# Designing a minibinder against RecX

An arginine, flanked by other basic residues, stands out on this face of the target, the regulatory protein RecX from Actinomycetes. All structures and outcomes here are model predictions; none comes from an experiment.

Target sequence: MPPAELPPEERYKKAKEICFDLLAVRARTQEELRQALRRKGFDEETSETLLGKLDRAGLVNDAEFAELWVKSRHTTQGLSRTALMAELRRKGVDDEVAAQAAGEVDRESEEQMARELVRKRLGSLGNVDEQTALRRLLGFLARKGYPQGLAYTVIKEELREYGAESTLLDDAVID

Starting binder, 78 residues: MKVSKEELLRQREALEELRDALEFYEANGIGSGDDLIEAAAAAMGIDIDDLTPEQWAEIFRRLQAAIDKQLAEIKKKL

The two are predicted to dock like this:
């Protein structure tokens, strides 16, 4: 039966059951729950009333969601602060809340992650010339959302170290 | 051995999130979907940084079709 055909009390109860089922799987943002209810045909008033109660009860918390998202995606996928902000915005997290959460990744941590990503990728690039390596590494960091200036600096430093190591090995073999 | 309803729901959730991440990545060029796109390009023998716009569109079509197929299979089991 469509929600609009139910008595208001039954509508609210059914909406609550849907939200609890979703929350049992994982944490959700308010927007995720709002969209789930909209897809099921619930009116805006019922949805906002329920979401307000869930927020006050601590069962939905966008700031907490954002914090966990940032920690997970930065450490497991190496996403930059810019990419983390974009993903949190996709999840419907308010810009101020998203900025606060993404800010937990400071500039030093972001730079160190970029360096680790480049170093690991260099080991798998195979035998390519420097210009090809630079192009591929810039694309790689760009897809993770790293600023071009930071990416270029990190890549040039890592390529220089990699090239110096190769040169030393070549000299040893010749001698 | 039968896959539990709880496991099917987790699989569905993961696929729906992946679909959303791919759609976001297609529009913005950054985000969680990049590793999957790179793997798909590699499976086609193409470096992700050498993809033409037509190859990009083909990869997105293939990945979304595969996700939709798996979601449909999960829906049949639920």
């Amino acid at each position: 039966m469509p929600p609009a055909e139910l008595p208001p009390e039954e509508r609210y109860k059914k909406a609550k059951e849907i939200c609890f089922d979703l929350l049992a799987v994982r944490a959700r943002t308010q927007e995720e729950l709002r969209q789930a209810l909209r897809r099921k045909g619930f009116d805006e008033e019922t949805s906002e009333t329920l979401l307000g109660k869930l927020d006050r009860a601590g069962l939905v918390n966008d700031a907490e969601f954002a914090e966990l998202w940032v920690k997970s995606r930065h450490t497991t996928q190496g996403l930059s602060r810019t990419a983390l902000m974009a993903e949190l915005r996709r999840k419907g997290v308010d810009d101020e809340v998203a900025a606060q959460a993404a800010g937990e990744v400071d500039r030093e941590s972001e730079e160190q992650m970029a360096r680790e990503l480049v170093r690991k990728r260099l080991g798998s690039l195979g035998n390519v010339d420097e210009q090809t390596a630079l192009r591929r590494l810039l694309g790689f960091l760009a897809r993770k959302g790293y600023p071009q200036g930071l990416a270029y600096t990190v890549i040039k430093e890592e390529l220089r170290e990699y090239g110096a190591e190769s040169t030393l090995l070549d000299d040893a073999v010749i001698d | 051995m039968k896959v539990s309803k709880e496991e099917l729901l987790r699989q569905r959730e993961a696929l729906e999130e992946l679909r959303d991440a791919l759609e976001f990545y297609e529009a913005n060029g950054i985000g969680s979907g990049d590793d999957l796109i790179e793997a798909a390009a590699a499976a086609m023998g193409i470096d992700i940084d050498d993809l033409t716009p037509e190859q990009w569109a083909e990869i997105f079509r293939r990945l979304q079709a595969a996700i939709d197929k798996q979601l449909a299979e999960i829906k049949k089991k639920l």

Each round mutates the parent, the best design so far. Residues belong to the binder unless marked as the target's.

## Round 1

Problem: Would tryptophan in place of Glu17, glutamine in place of Ala21 and aspartate in place of Ile48 be a gain or a loss?

Solution: A large predicted loss, with no reliable pose. The parent's Glu17, in helix 1, pairs with target Arg90 and Lys91, while Ile48, in a loop, rests on target Arg143. Losing either contact could matter.

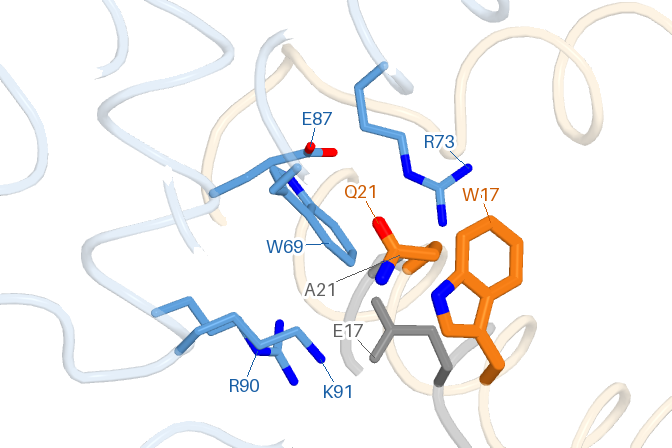
Trp17 and Gln21 near target Trp69, Arg90 and Lys91, with old side chains gray, new ones orange and target residues blue. The close-ups each come from a single predicted structure, whose polar contacts are dashed; the description keeps to bonds found in a majority of the models.

## Round 2

Problem: Assess the likely affinity with tyrosine in place of Ile30, glutamate in place of Met44 and aspartate in place of Lys75.

Solution: A gain is predicted, making this the parent. Tyr30, in the loop after helix 1, keeps isoleucine's contacts with target Ala83 and Arg143 and adds target Ala86 and Gly145. The other mutations make no steady contact, so the broader ring is the likeliest cause.

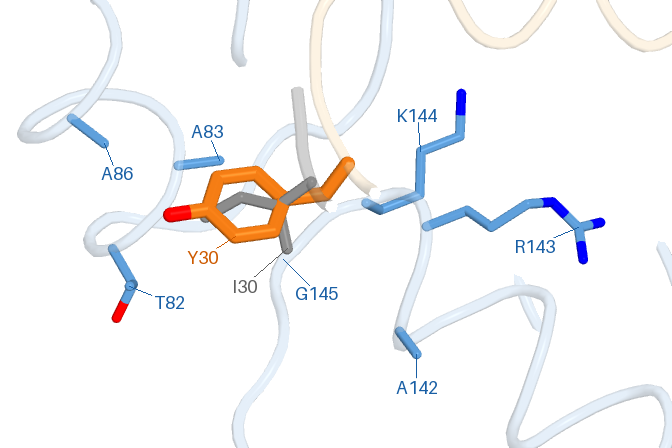
Tyrosine replacing Ile30 beside target Ala83, Ala86, Arg143 and Gly145.

## Round 3

Problem: Gain, loss or no change from leucine in place of Phe24, glutamate in place of Gly29 and tryptophan in place of Asp49?

Solution: A predicted loss. Leu24, in helix 1, retains target Ala86 and Glu87 but loses target Arg90. Trp49, in the loop after helix 2, reaches target Leu125 and Phe140, apparently too little return for the salt bridge to target Arg143. Position 29 stays peripheral.

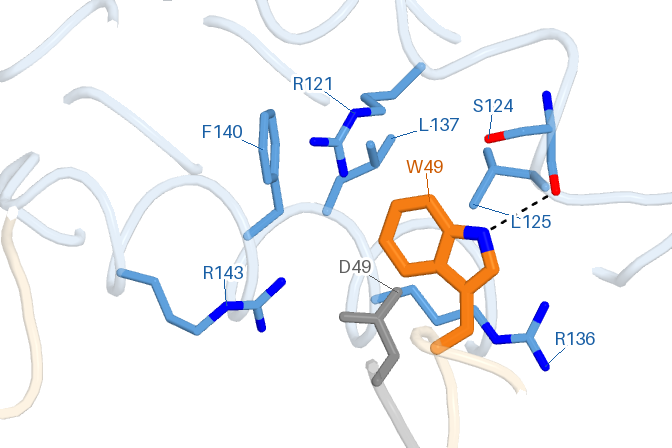
Tryptophan replacing Asp49 near target Leu125, Arg136, Phe140 and Arg143.

## Round 4

Problem: True or false: glutamate in place of Tyr25, tryptophan in place of Ser32 and tryptophan in place of Asp50 weaken predicted binding.

Solution: True, greatly, and no dependable complex emerges. The parent's Ser32 hydrogen-bonds to target Arg73 and Glu87, where tryptophan may not fit. Tyr25's packing on target Arg143 and Asp50's pairing with target Arg135 and Arg136 are also sacrificed.

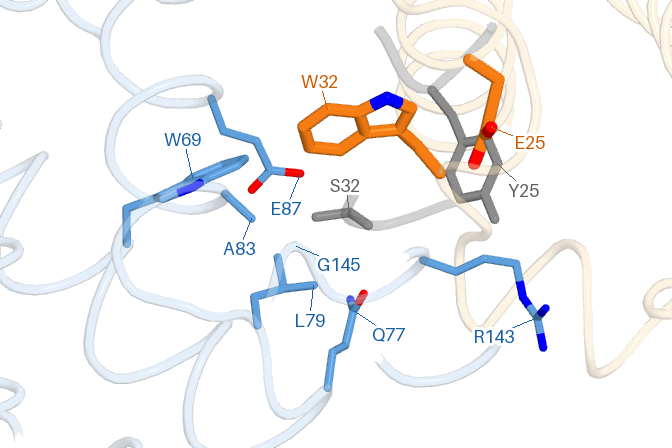
Trp32 and Glu25 on the parent's pose, near target Glu87 and Arg143.

## Round 5

Problem: Would aspartate in place of Glu13, lysine in place of Phe24 and arginine in place of Glu38 help or hurt?

Solution: They hurt badly in the model, leaving placement uncertain. Lys24 and Arg38 put positive charge where the parent meets target Arg90 and Arg121, inviting repulsion. Asp13 shortens a side chain that reaches target Arg26 and Arg28.

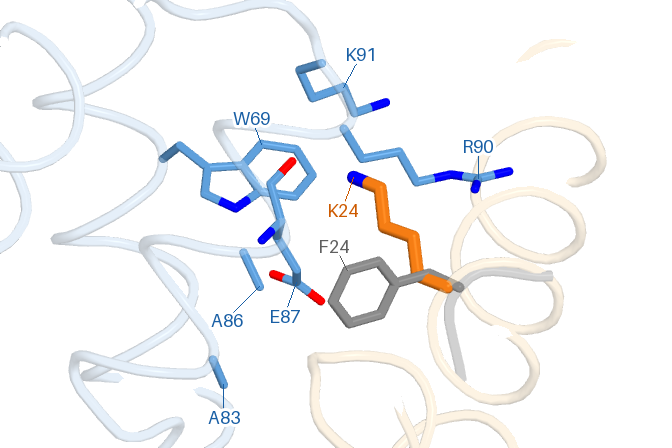
Lys24 on the parent's pose, near target Ala86, Glu87 and Arg90.

## Round 6

Problem: Assess the likely affinity with tyrosine in place of Glu23, tryptophan in place of Tyr30 and serine in place of Asp49.

Solution: Predicted affinity falls sharply, with no convincing pose. Glu23 and Asp49 form the parent's salt bridges to target Arg90 and Arg143, which neutral replacements cannot supply. Tryptophan may also overfill tyrosine's space.

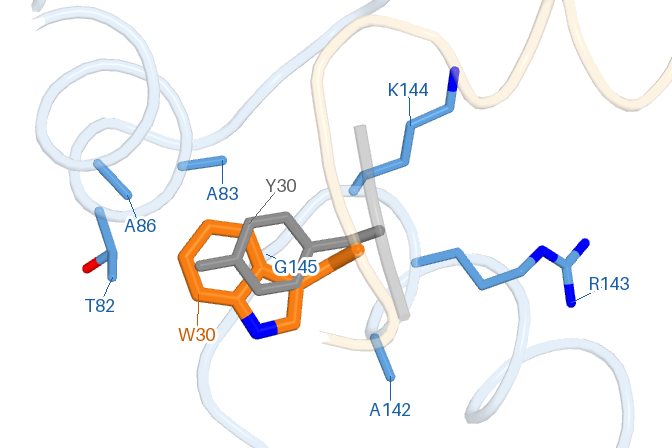
Tryptophan replacing Tyr30 near target Ala83, Ala86 and Arg143.

## Round 7

Problem: Gain, loss or no change from tryptophan in place of Tyr30, isoleucine in place of Ser32 and tryptophan in place of Asp47?

Solution: A large predicted loss, without trustworthy docking. Isoleucine lacks the hydroxyl serine offers target Arg73 and Glu87, and Trp47 cannot form a salt bridge with target Arg136. Trp30's share remains unclear.

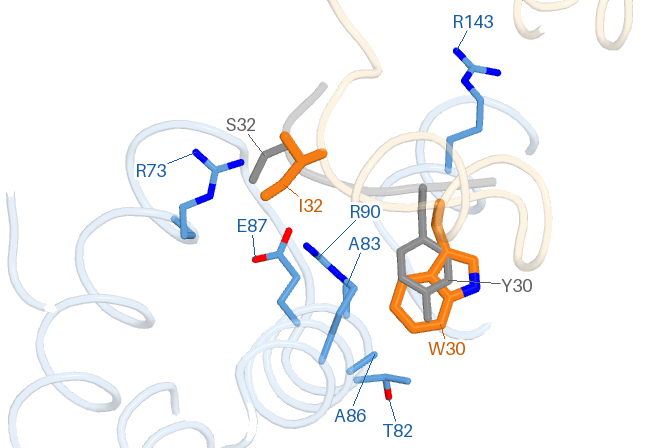
Trp30 and Ile32 near target Arg73, Ala83 and Glu87.

## Round 8

Problem: True or false: tyrosine in place of Phe24, glutamine in place of Tyr30 and phenylalanine in place of Glu38 weaken predicted binding.

Solution: True, by a wide margin, and the pose is unresolved. Gln30 surrenders the ring lying against target Ala83 and Ala86, Phe38 drops the charge paired with target Arg121, and Tyr24 adds a hydroxyl that may fit poorly.

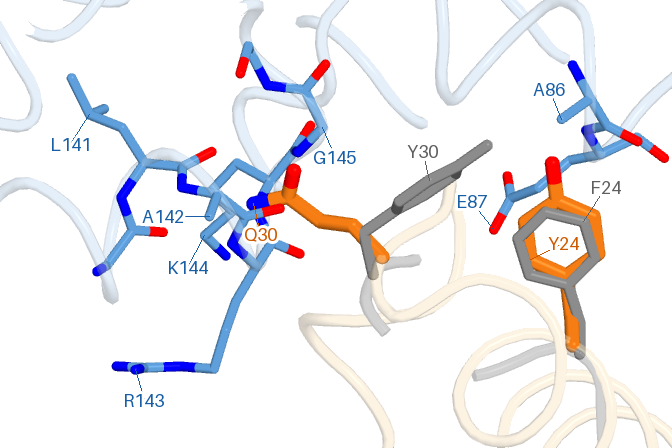
Gln30 and Tyr24 on the parent's pose, near target Ala86, Glu87 and Arg143.

## Round 9

Problem: Would valine in place of Glu13, tryptophan in place of Phe24 and aspartate in place of Ser32 be a gain or a loss?

Solution: A heavy predicted loss, with no credible pose. Asp32 may repel target Glu87, serine's hydrogen-bond partner, and Trp24 may crowd the same patch. Val13 cannot pair with target Arg26 or Arg28.

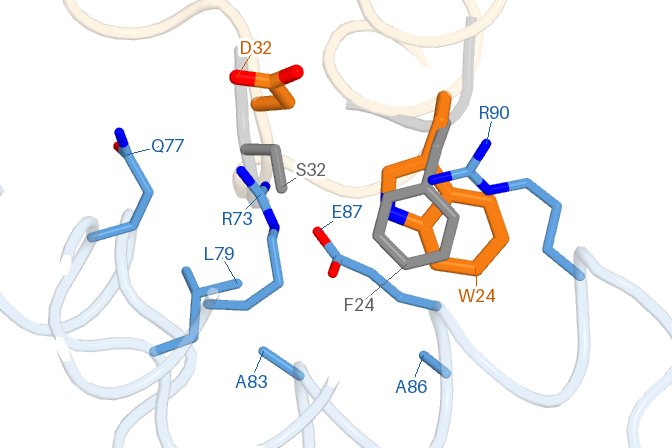
Asp32 and Trp24 near target Ala86, Glu87 and Arg90.

## Round 10

Problem: Assess the likely affinity with glutamine in place of Glu13, serine in place of Glu16 and tyrosine in place of Glu17.

Solution: A gain is predicted, and all three carry forward. Helix 1 gives up its salt bridges to target Arg26 and Arg28, yet each new residue packs against that Arg26. Ser16, whose predecessor had no steady contact, also hydrogen-bonds to it. Tyr17 reaches target Trp69 and hydrogen-bonds to target Ala27's backbone. Close fit seems to compensate for lost charge.

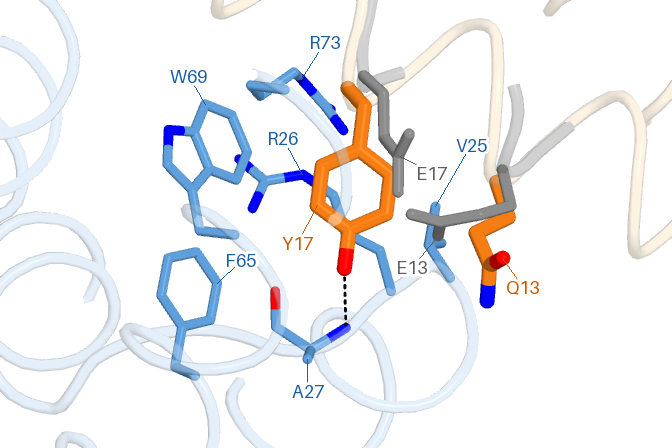
Tyr17 and Gln13 near target Arg26, Ala27 and Trp69, with the old binder overlaid.

## Round 11

Problem: Gain, loss or no change from histidine in place of Gln13, glutamate in place of Tyr25 and tyrosine in place of Ile48?

Solution: A large predicted loss, with docking uncertain. In the parent, Gln13 lies against target Arg26, and Ile48 against target Arg143, which Tyr25 only grazes. The new rings may fit badly, but these contacts identify no culprit.

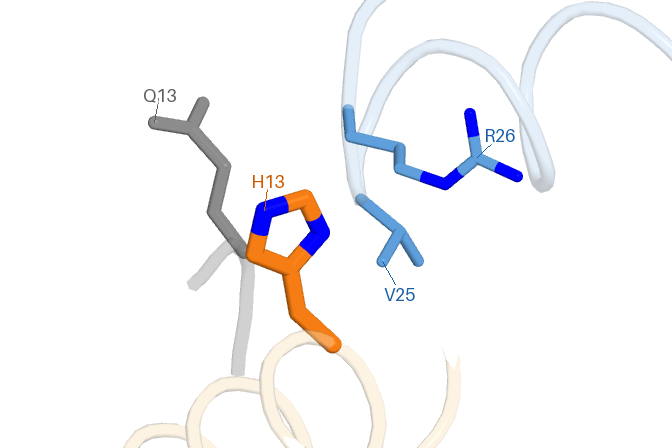
Histidine replacing Gln13 beside target Val25 and Arg26.

## Round 12

Problem: True or false: phenylalanine in place of Tyr17, alanine in place of Phe24 and glutamate in place of Asp35 weaken predicted binding.

Solution: True, greatly. Phe17 keeps the packing but loses the hydrogen bond to target Ala27. Ala24 no longer covers target Ala86 and Glu87, plausibly the larger cost. Glu35 preserves the salt bridge to target Lys144.

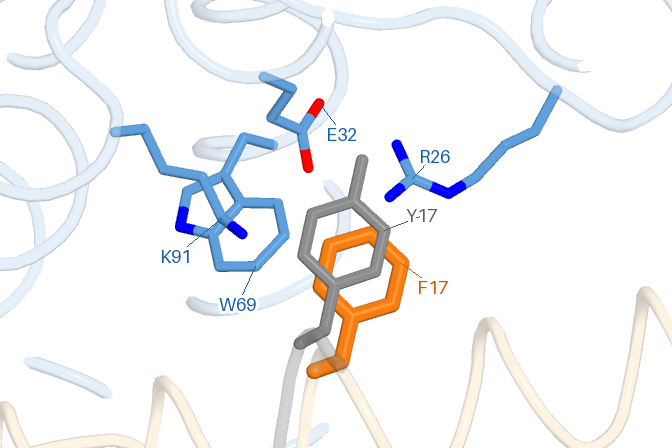
Phe17 near target Arg26 and Trp69, with the old binder overlaid.

## Round 13

Problem: Would aspartate in place of Tyr17, asparagine in place of Asp47 and glutamate in place of Asp49 be a gain or a loss?

Solution: Neither; predicted binding holds, and the parent stays. Asp17 trades tyrosine's contacts for a salt bridge to target Arg26, so the ring appears dispensable. Asn47 touches target Arg136 without aspartate's charge, while Glu49 maintains the pairing with target Arg143.

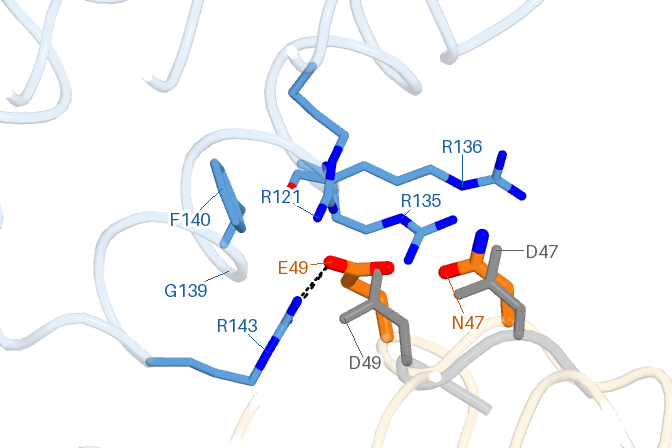
Glu49 and Asn47 near target Arg136 and Arg143.

## Round 14

Problem: Assess the likely affinity with tyrosine in place of Glu23, serine in place of Asp49 and asparagine in place of Asp50.

Solution: A steep drop is predicted, with no secure pose. Asp50 hardly contacts this parent's target, so suspicion falls on the lost salt bridges to target Arg90 and Arg143, the pair also removed in round 6.

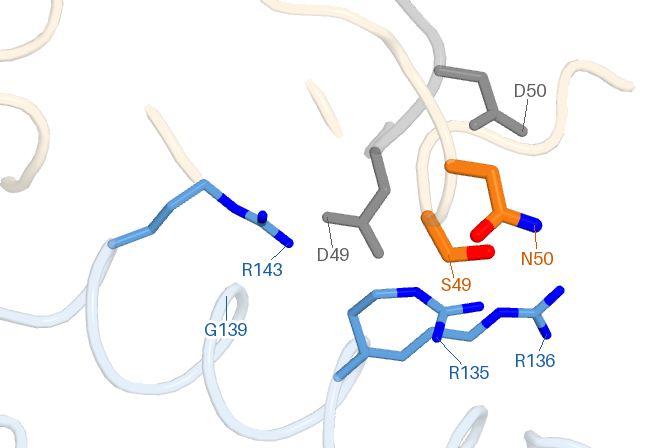
Ser49 and Asn50 near target Arg135, Arg136 and Arg143.

## Round 15

Problem: Gain, loss or no change from aspartate in place of Glu23, histidine in place of Gly31 and serine in place of Glu38?

Solution: A large predicted loss, with placement unclear. Gly31 makes a backbone-to-backbone hydrogen bond with target Arg143, a close approach that a side chain could disturb. Ser38 forfeits the salt bridge to target Arg121, and Asp23 may fall short of target Arg90.

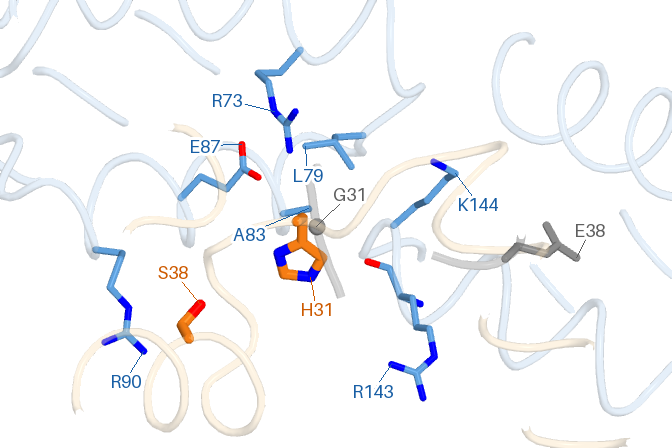
His31 and Ser38, with target Glu87, Arg143 and Lys144.

## Round 16

Problem: True or false: serine in place of Ala21, glutamate in place of Asp34 and asparagine in place of Asp47 weaken predicted binding.

Solution: False; predicted binding improves, making this the parent. Glu34, in helix 2, keeps aspartate's salt bridge to target Arg143, adds one to target Lys144 and packs on target Phe140. Its extra reach probably explains the gain, since Ser21 merely brushes target Trp69 and Asn47 loses its salt bridge to target Arg136.

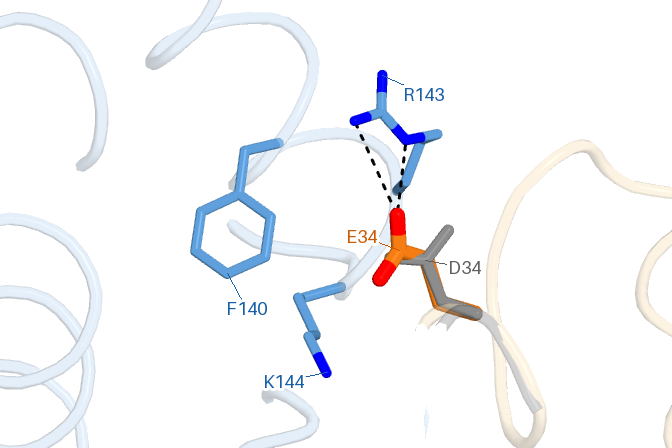
Glutamate replacing Asp34 beside target Phe140, Arg143 and Lys144.

## Round 17

Problem: Would arginine in place of Glu34, alanine in place of Ile48 and glutamate in place of Asp50 help or hurt?

Solution: They hurt severely in the model, which settles on no pose. Arg34 probably repels target Arg143 and Lys144, and Ala48 offers that arginine less packing surface. Glu50 retains the charge that pairs with target Arg135.

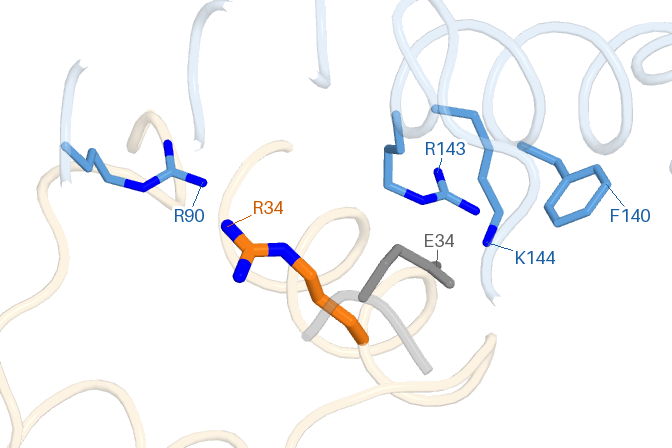
Arginine replacing Glu34 near target Phe140, Arg143 and Lys144.

## Round 18

Problem: Assess the likely affinity with aspartate in place of Ser32, alanine in place of Glu34 and aspartate in place of Asn47.

Solution: A large loss is predicted, and the binder shifts. Asp32 abandons target Glu87 for target Arg90, while Ala34 still touches target Arg143 but forms no salt bridge. Asp47's restored pairing with target Arg136 apparently cannot compensate.

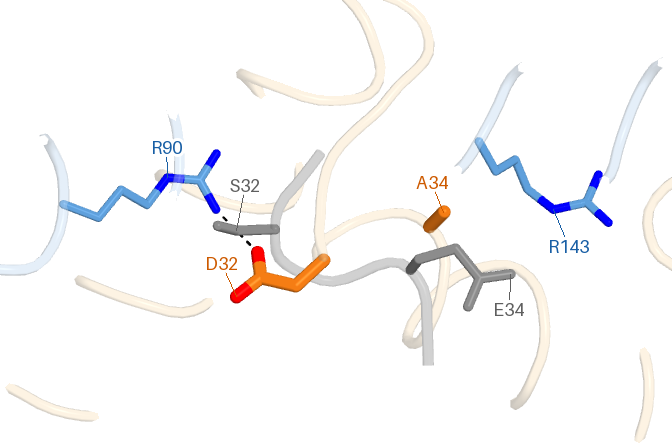
Asp32 and Ala34 near target Arg90 and Arg143, with the old binder overlaid.

## What RecX wants from a binder

The best design combines the mutations of rounds 2, 10 and 16. It is predicted to bind far better than the start, with a confidently modelled interface.

Final sequence: MKVSKEELLRQRQALSYLRDSLEFYEANGYGSGEDLIEAAAAAEGINIDDLTPEQWAEIFRRLQAAIDKQLAEIDKKL

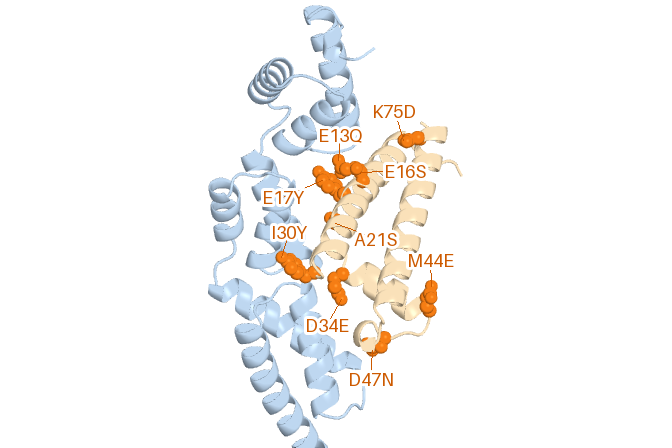
The final complex, with the target pale blue, the binder pale orange and mutated side chains as orange spheres.

The predictions favor surrounding target Arg143 with Tyr30's ring, Gly31's backbone, Ile48's nonpolar side chain and acids at 34 and 49, preferably glutamate at 34. Glu23, Asp35 and Glu38 meet target Arg90, Lys144 and Arg121. Phe24 covers target Ala86 and Glu87, and small, polar Ser32 hydrogen-bonds to the latter. Around target Arg26, neutral Gln13, Ser16 and Tyr17 do well, though 17 tolerates aspartate, and 47 needs no charge.

The predictions discourage positive charge facing the basic residues, bulk at 31, bulk or acid at 32, and replacing Phe24 or Tyr30. Because mutations always come in groups, each single-position preference remains an inference.